# Designing a minibinder against cytochrome c-554

A histidine from the heme-attachment motif marks this site on Rhodobacterales cytochrome c-554, a largely helical surface with charged edges. The binder is a 65-residue, three-helix miniprotein. All structures and outcomes here come from computation, and no affinity has been measured.

Target sequence: MKLSALSVAAILAGTVLVQAQDADEVPAVVEARHGIMYNFSYSLSTLGDMAKGEVEYDAELAQAAADRLVTMSDINQTGLWPEGTSSEEIEASRALPAIWENMDDFLSGFGDLHEASMAMAEVAGDGQSALGAQMQGIGRSCGGCHEDYRMSNN

Starting binder: MLEDLTNEELAELLDELYEEIRELSDDPDDQVAIAAFRGYNPDTSSKEQFIEAVEYMEKLLESVK

Co-folded model of the target and the binder:
């Protein structure tokens, strides 16, 4: 199977890539999920570094990070979690099969993060001390979901 | 026992766990989890909140080693 010809055909066929994945290739949907989490981590790191005083507090940047969390926690998840993209099928995926057994509960975790993010967005511009209290609510939202639905390395 | 630590000691432990996990893992899921716990404060957070956070972070550290 020649890589150059099949790469073009596989891209055009879409569904073949999901079913015939090479162990070294990461499917686009898994990469999309990673991109969502990178946006969360960058925004939370911005707020966390300010809350700890490691980076100087900036009300505009804090507000922007909080607003991004609000938006990203409320994106449409339809199509991002197709069956067959768990850690059992895809080496790069850390998504446990339990997600697909408990989809409503899994998705409610983004709803919880959205509520915590809105609480942060209400106060993020009010000063450094306002950030800390709201980070705790976000932490509980993230921790619960990852405990149930993220694959452990050990 | 974590109950024997002061909130200040628990806050220091949480910061140490944060730095260690950040160094060991580039996975965005791990990065989200550790960033979310940066808001704990020994003056305003309860001992129970700190213990829950530390236990979660210790479990996360084991998963990335």
């Amino acid at each position: 199977m020649k890589l150059s010809a099949l790469s073009v055909a596989a891209i055009l066929a879409g569904t073949v890539l999901v079913q015939a994945q090479d162990a070294d290739e990461v499917p686009a949907v898994v990469e999309a999920r990673h991109g969502i989490m990178y946006n969360f981590s960058y925004s939370l790191s911005t707020l966390g570094d300010m809350a700890k005083g490691e980076v100087e507090y900036d009300a505009e940047l804090a507000q922007a990070a909080a607003d991004r969390l609000v938006t990203m926690s409320d994106i449409n998840q339809t199509g991002l979690w197709p069956e067959g993209t768990s850690s059992e099928e895809i080496e790069a995926s850390r998504a446990l099969p339990a997600i697909w057994e408990n989809m409503d509960d899994f998705l409610s975790g983004f709803g919880d993060l959205h509520e915590a993010s809105m609480a942060m967005a209400e106060v993020a511009g009010d000063g450094q001390s306002a950030l800390g209290a709201q980070m705790q609510g976000i932490g509980r939202s993230c921790g619960g979901c990852h405990e149930d639905y993220r694959m452990s390395n050990n | 026992m974590l109950e024997d630590l002061t909130n200040e000691e628990l806050a220091e432990l949480l910061d140490e766990l944060y730095e260690e996990i950040r160094e060991l893992s580039d996975d965005p899921d791990d990065q989200v989890a550790i960033a979310a716990f940066r808001g704990y404060n020994p003056d305003t957070s309860s001992k129970e909140q700190f213990i829950e956070a530390v236990e979660y972070m210790e479990k996360l550290l084991e998963s990335v080693k």

Each variant is built on the reference, the best design so far, and compared with it. Residues belong to the binder unless assigned to the target.

## Variant 1

Q: What do D29S, A33I, G39A and S45V do?

A: They are expected to enhance affinity. In helix 2, I33 rests against the target's C142 and H146, where alanine hardly reached, and A39 meets target M135. S29 moves from target R150 to M37, while loop residue V45 replaces a hydrogen bond to target Q136 with packing. Added nonpolar contact probably helps, and all four carry into the new reference.

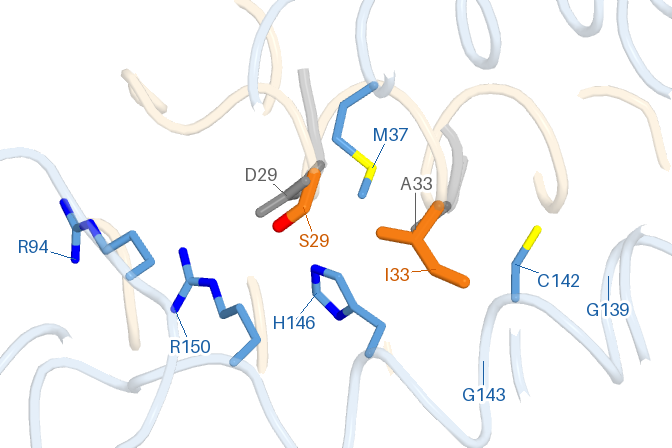
D29S and A33I near target M37, C142, H146 and R150, with old side chains gray, new ones orange and target residues blue. Only one of the repeated predictions is pictured each time, with dashes for its possible hydrogen bonds; only those that persist from model to model count as bonds in the text.

## Variant 2

Q: How do P28A, Q31L, A36G and R38L fare?

A: The modelled interaction gets much weaker, with no reliable placement of the binder. These helix 2 substitutions remove proline's contacts with target H34 and Y38 and arginine's salt bridges to target D49 and E54. Q31 and A36 made only glancing contact. The reference stays.

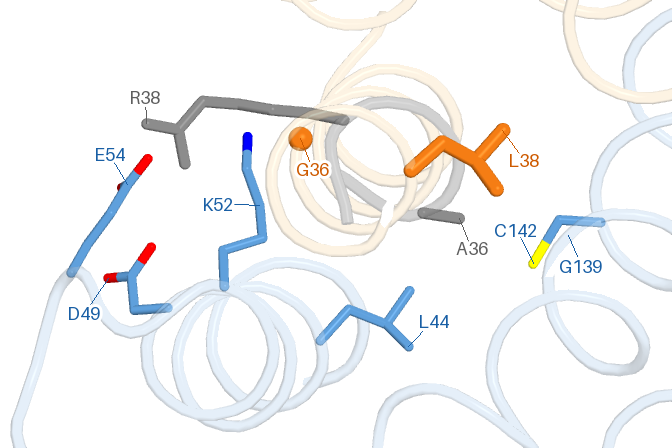
R38L and A36G, overlaid on the earlier pose, near target L44, D49, E54 and C142.

## Variant 3

Q: What follows from V32M, A39L, T44L and K65Y?

A: They are predicted to destabilize the complex greatly and are dropped. M32 exchanges target M37 for C142, L39 still meets target M135, and terminal Y65 only grazes target N154. Loop residue L44 lacks threonine's hydroxyl, which bonded to the target's G132 backbone. That loss or crowding could be responsible.

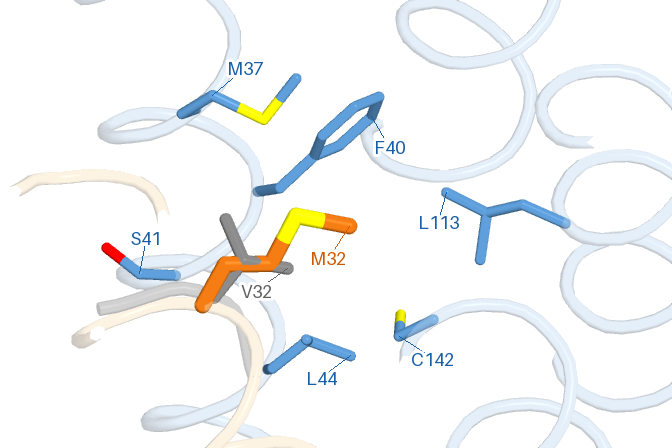
V32M among target M37, F40, S41 and C142.

## Variant 4

Q: What about Q31R with A35F?

A: The modelled interaction gets stronger, making this the reference. Alanine at helix 2 position 35 touched only target S41, whereas phenylalanine also covers L44 and S45. R31 stays peripheral, so the broad ring is the likelier contributor, though it is not tested alone.

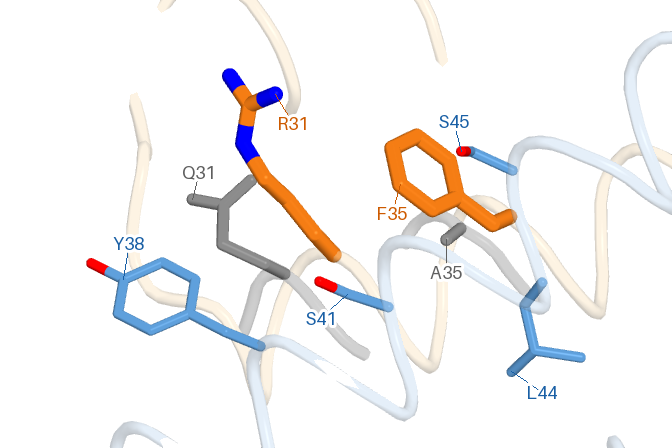
A35F and Q31R beside target Y38, S41, L44 and S45.

## Variant 5

Q: What does R38V do alone?

A: It is expected to reduce affinity sharply, and the binder's position becomes uncertain. Arginine reached from helix 2 to the target's D49 and E54 and lay against its K52. Short, uncharged valine cannot form those salt bridges, so R38 stays.

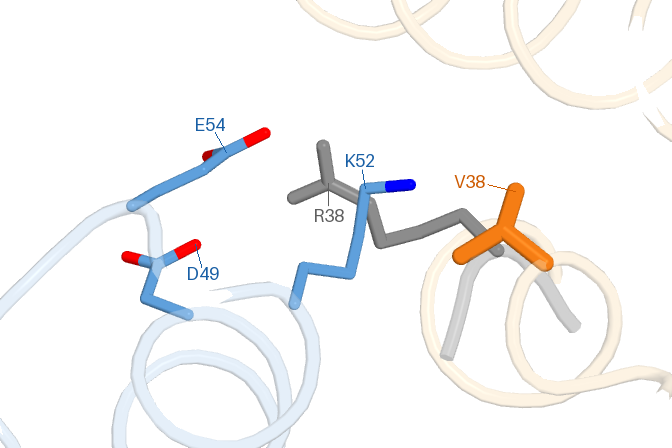
R38V facing target D49, K52 and E54.

## Variant 6

Q: How do S29E and D30E perform?

A: The modelled interaction gets far weaker, and the reference holds. Both glutamates, early in helix 2, pair with target R150, and E30 also with target R94. However, both positions lose hydrogen bonds to target H146, as does Y56. The new salt bridges apparently fail to compensate.

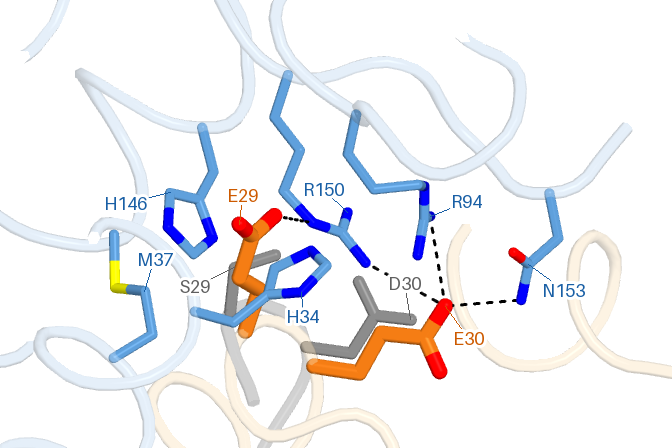
S29E and D30E near target R94, H146 and R150.

## Variant 7

Q: What is the effect of S63H?

A: Predicted affinity is about unchanged, so S63 stays. At the end of helix 3, histidine keeps the hydrogen bond to target R150, trades a backbone bond with target N153 for one to S152, and touches target M151. The exchange seems roughly even.

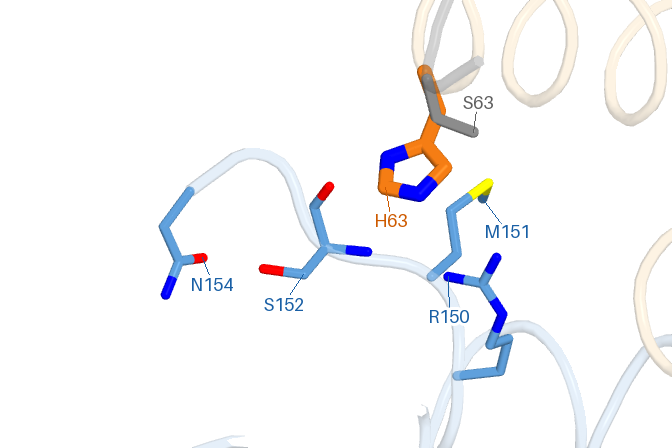
S63H beside target R150, M151 and S152.

## Variant 8

Q: What happens with R38M?

A: It is predicted to destabilize the complex severely, leaving no trustworthy pose, and is set aside. Methionine offers much of arginine's length but no charge for target D49 and E54. Together with the valine result, this suggests that the positive charge matters.

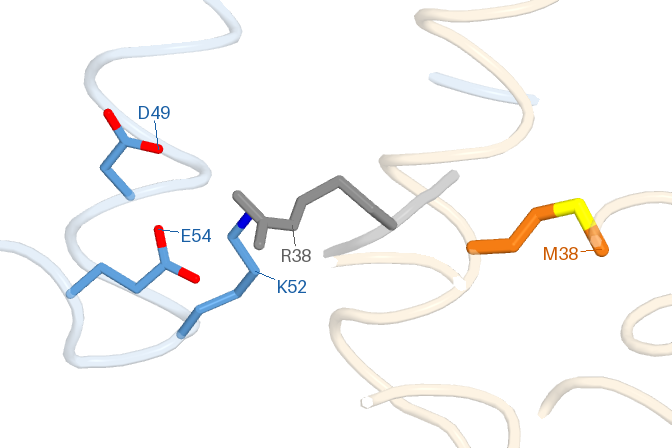
R38M facing target D49, K52 and E54.

## Variant 9

Q: How does D27A fare?

A: Expect a large reduction in affinity, with the binding geometry unresolved. D27, in the loop before helix 2, formed a salt bridge with target R94. Alanine removes that pairing and may also loosen the start of the helix, which aspartate often caps. D27 stays.

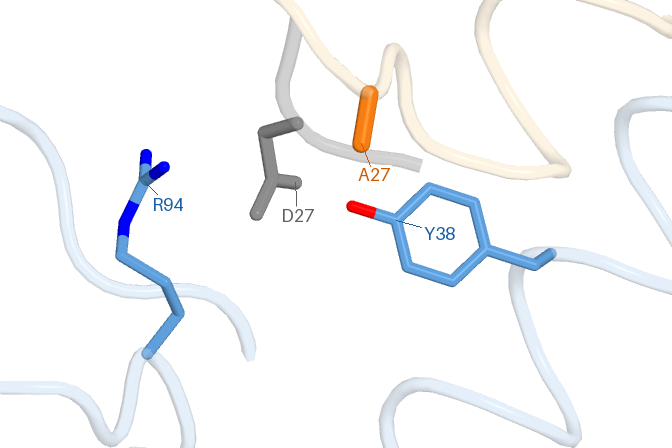
D27A, overlaid on the earlier pose, near target Y38 and R94.

## Variant 10

Q: What do D15Y, D26E, F35Y and K65A do?

A: The modelled interaction weakens greatly, and no dependable pose emerges. Y15 gives up helix 1's salt bridge to target K52, and Y35 adds a hydroxyl to the ring lying on target L44. D26 and K65 were marginal contacts. The cause is not isolated, and none is kept.

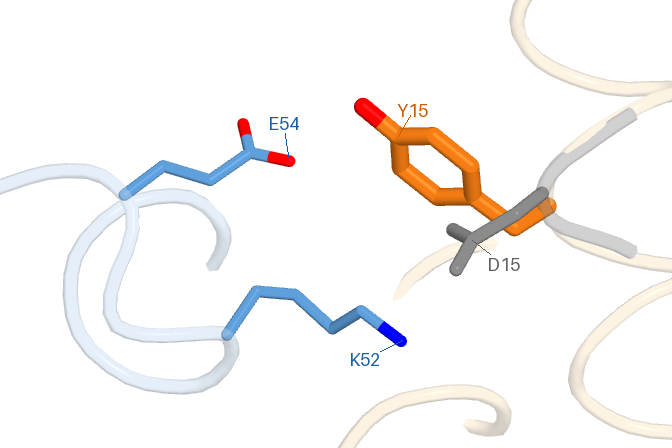
D15Y, overlaid on the earlier pose, near target K52 and E54.

## Variant 11

Q: What comes of N41D?

A: It is expected to enhance affinity and joins the reference. Both side chains sit against target G132 from the loop after helix 2, while S29 loses its backbone bond to target H146. These contacts do not explain the gain.

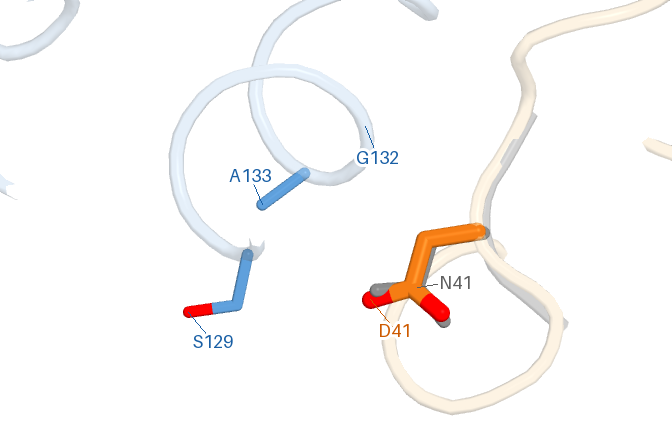
N41D near target S129, G132 and A133.

## Variant 12

Q: How do Q49R and L60T perform?

A: This helix 3 pair is predicted to destabilize the complex substantially and is discarded. Where glutamine made light contact, R49 brings positive charge against target R140, while T60 loses leucine's contact with target H146. Repulsion and lost packing may both contribute.

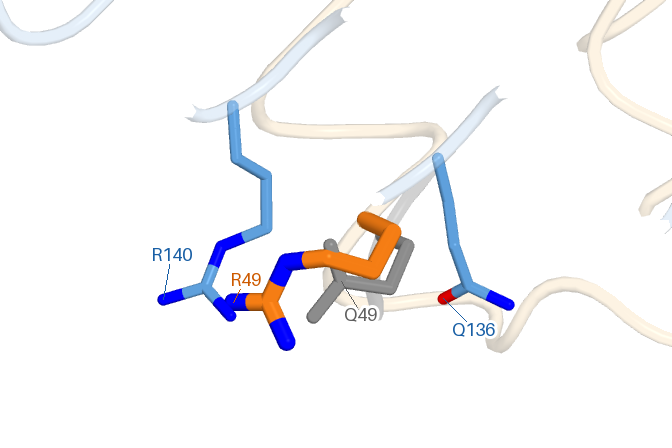
Q49R beside target Q136 and R140.

## Variant 13

Q: What about D15E with D30E?

A: The modelled interaction gets weaker, so the reference stands. E15 keeps the salt bridge to target K52 but approaches the target's acidic E54. E30 again trades target H146 for R94 and R150, and Y56 again loses its hold on that histidine. The repetition suggests glutamate fits poorly at 30.

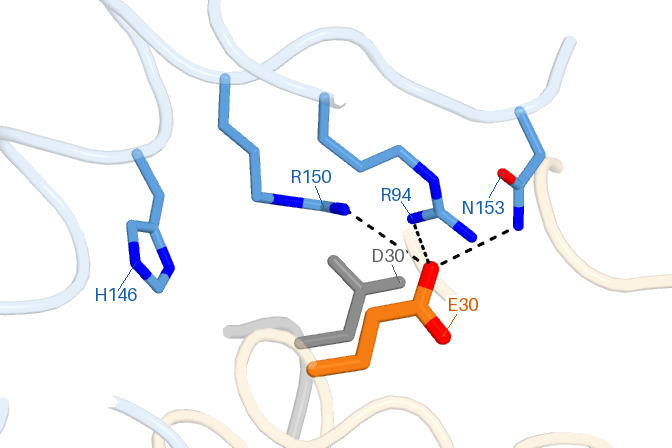
D30E among target R94, H146, R150 and N153.

## Variant 14

Q: What follows from V32T and L60R?

A: They are expected to reduce affinity greatly, with no convincing docked arrangement. T32 puts a hydroxyl where valine met target F40, S41, L44 and C142. R60 puts charge where leucine touched target H146. Either might be costly, and neither is kept.

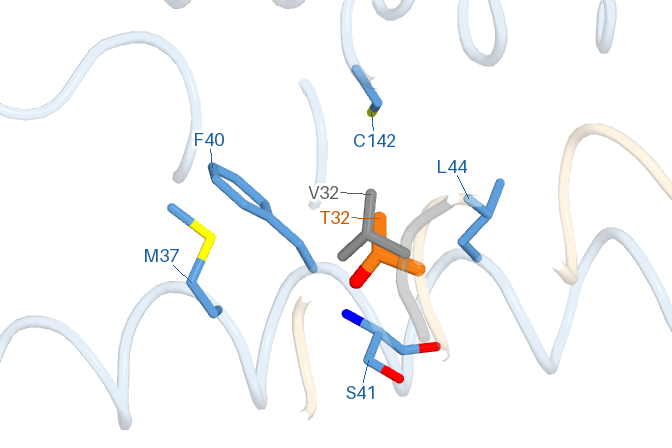
V32T among target F40, S41, L44 and C142.

## Variant 15

Q: What do D26N, V32A, D41G and Y56V do?

A: The modelled interaction becomes much weaker, and all four are dropped. N26 remains marginal, A32 retains only target S41, and G41 scarcely reaches target G132. In helix 3, V56 loses tyrosine's hydrogen bonds and packing with target H146 and E147. These losses cannot be separated here.

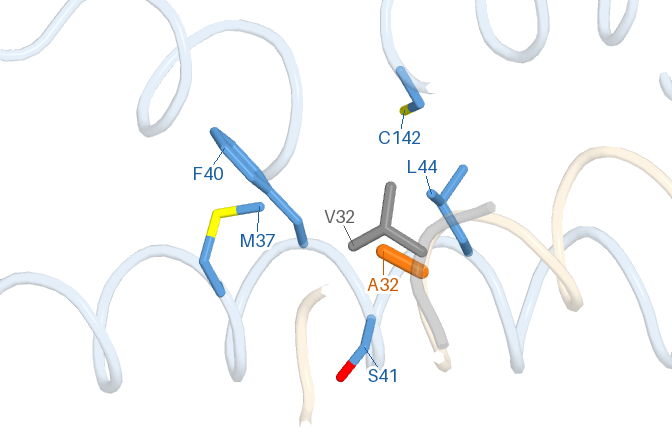
V32A near target F40, S41, L44 and C142.

## Variant 16

Q: How do D27E, R38M, K59R and V64A fare?

A: They are predicted to destabilize the complex strongly, leaving the pose in doubt and the reference unchanged. E27 and R59 preserve the charges that paired with target R94 and E147, and V64 was peripheral. R38M, already damaging alone, could account for the result.

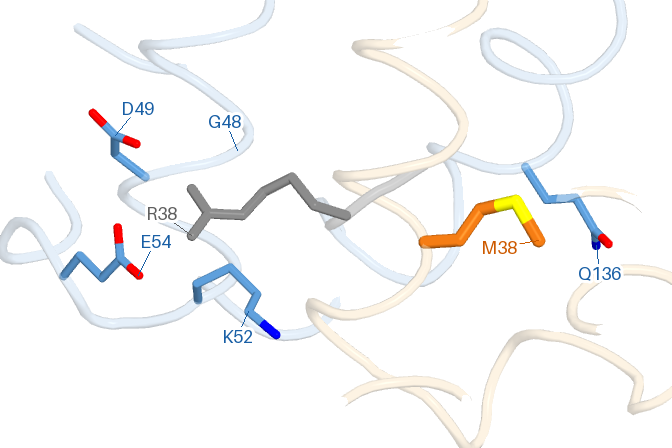
R38M, overlaid on the earlier pose, near target D49, K52 and E54.

## Variant 17

Q: What happens with D30G, R38Y, Y40F and V45F?

A: Expected affinity falls steeply, and no pose is credible. G30 cannot make aspartate's side-chain bond to target H146, and Y38 lacks the charge for target D49 and E54. F40 and F45 alter loop contacts around target Q136. Losing R38 is again a likely cause, and the reference remains.

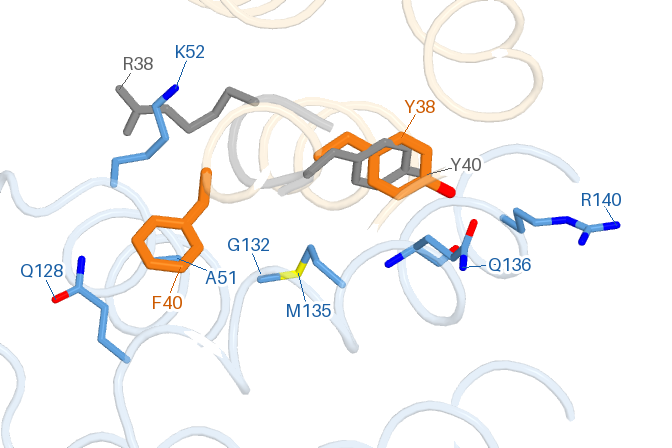
Y40F and R38Y, overlaid on the earlier pose, near target K52, M135 and Q136.

## Variant 18

Q: What do F37Y and Y40M do?

A: They are predicted to stabilize the complex and become the reference. In helix 2, Y37 keeps phenylalanine's contact with target G139 and adds a hydrogen bond to the target's R140 backbone. Loop residue M40 retains target M135 and Q136 but leaves G139. The new bond may help, as may a better fit for flexible methionine.

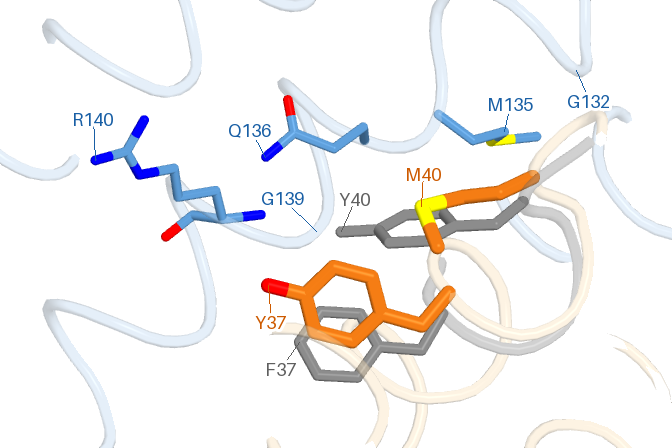
F37Y and Y40M beside target M135, Q136, G139 and R140.

## Variant 19

Q: What comes of V32A with D43E?

A: The modelled interaction stays about as strong, so the reference is retained. A32 loses target M37, F40, L44 and C142, keeping S41, and loop position 43 makes no lasting contact either way. R38 also loses target D49. The contacts do not explain this tolerance, but it suggests V32A was not the main problem in variant 15.

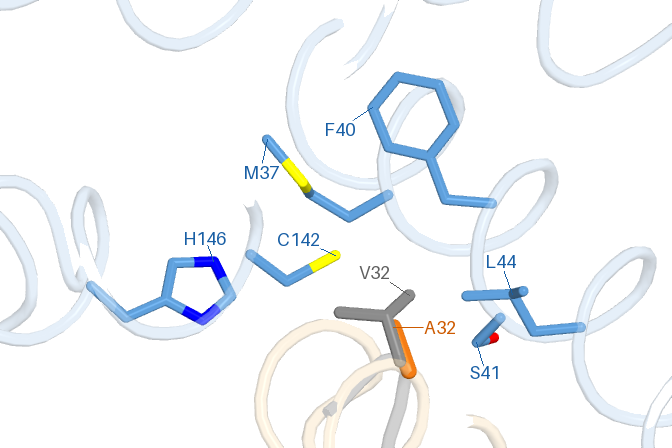
V32A near target M37, F40, S41, L44 and C142.

## The resulting design

Variant 18 is the overall best, with a confidently modelled interface and a much stronger predicted interaction than the start. It carries D29S, Q31R, A33I, A35F, F37Y, G39A, Y40M, N41D and S45V.

Final binder: MLEDLTNEELAELLDELYEEIRELSDDPSDRVIIFAYRAMDPDTVSKEQFIEAVEYMEKLLESVK

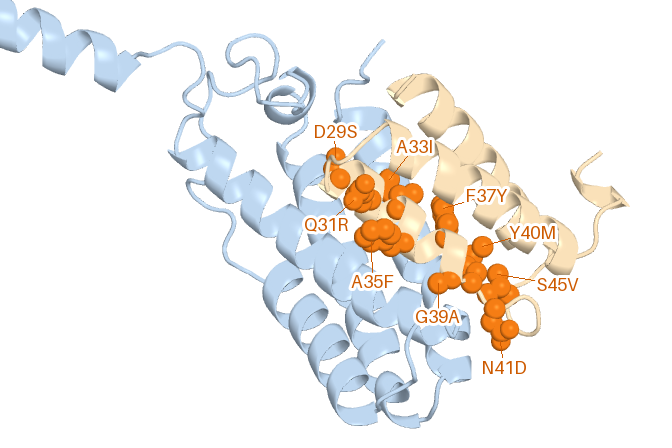
The final complex, with the target pale blue, the binder pale orange and side chains that differ from the start as orange spheres.

## What this target wants

The predictions favor a largely nonpolar helix 2 face held between charged anchors. Single substitutions give the clearest evidence: keep R38 for target D49 and E54, keep D27 for target R94, and prefer aspartate to asparagine at 41.

Grouped changes support I33 against target C142 and H146, F35 across target L44, and Y37 bonded to the target's R140 backbone, with small A39 and nonpolar M40 and V45 around target M135 and Q136. Position 32 appears to accept valine or alanine, and 63 serine or histidine. D15, D30, T44, Y56 and L60 are best left in place, although none is tested alone.

The predictions argue most firmly against uncharged residues at 38 and alanine at 27, and more tentatively against glutamate at 30 or positive charge beside target R140. Extra salt bridges alone do not ensure a stronger modelled interaction.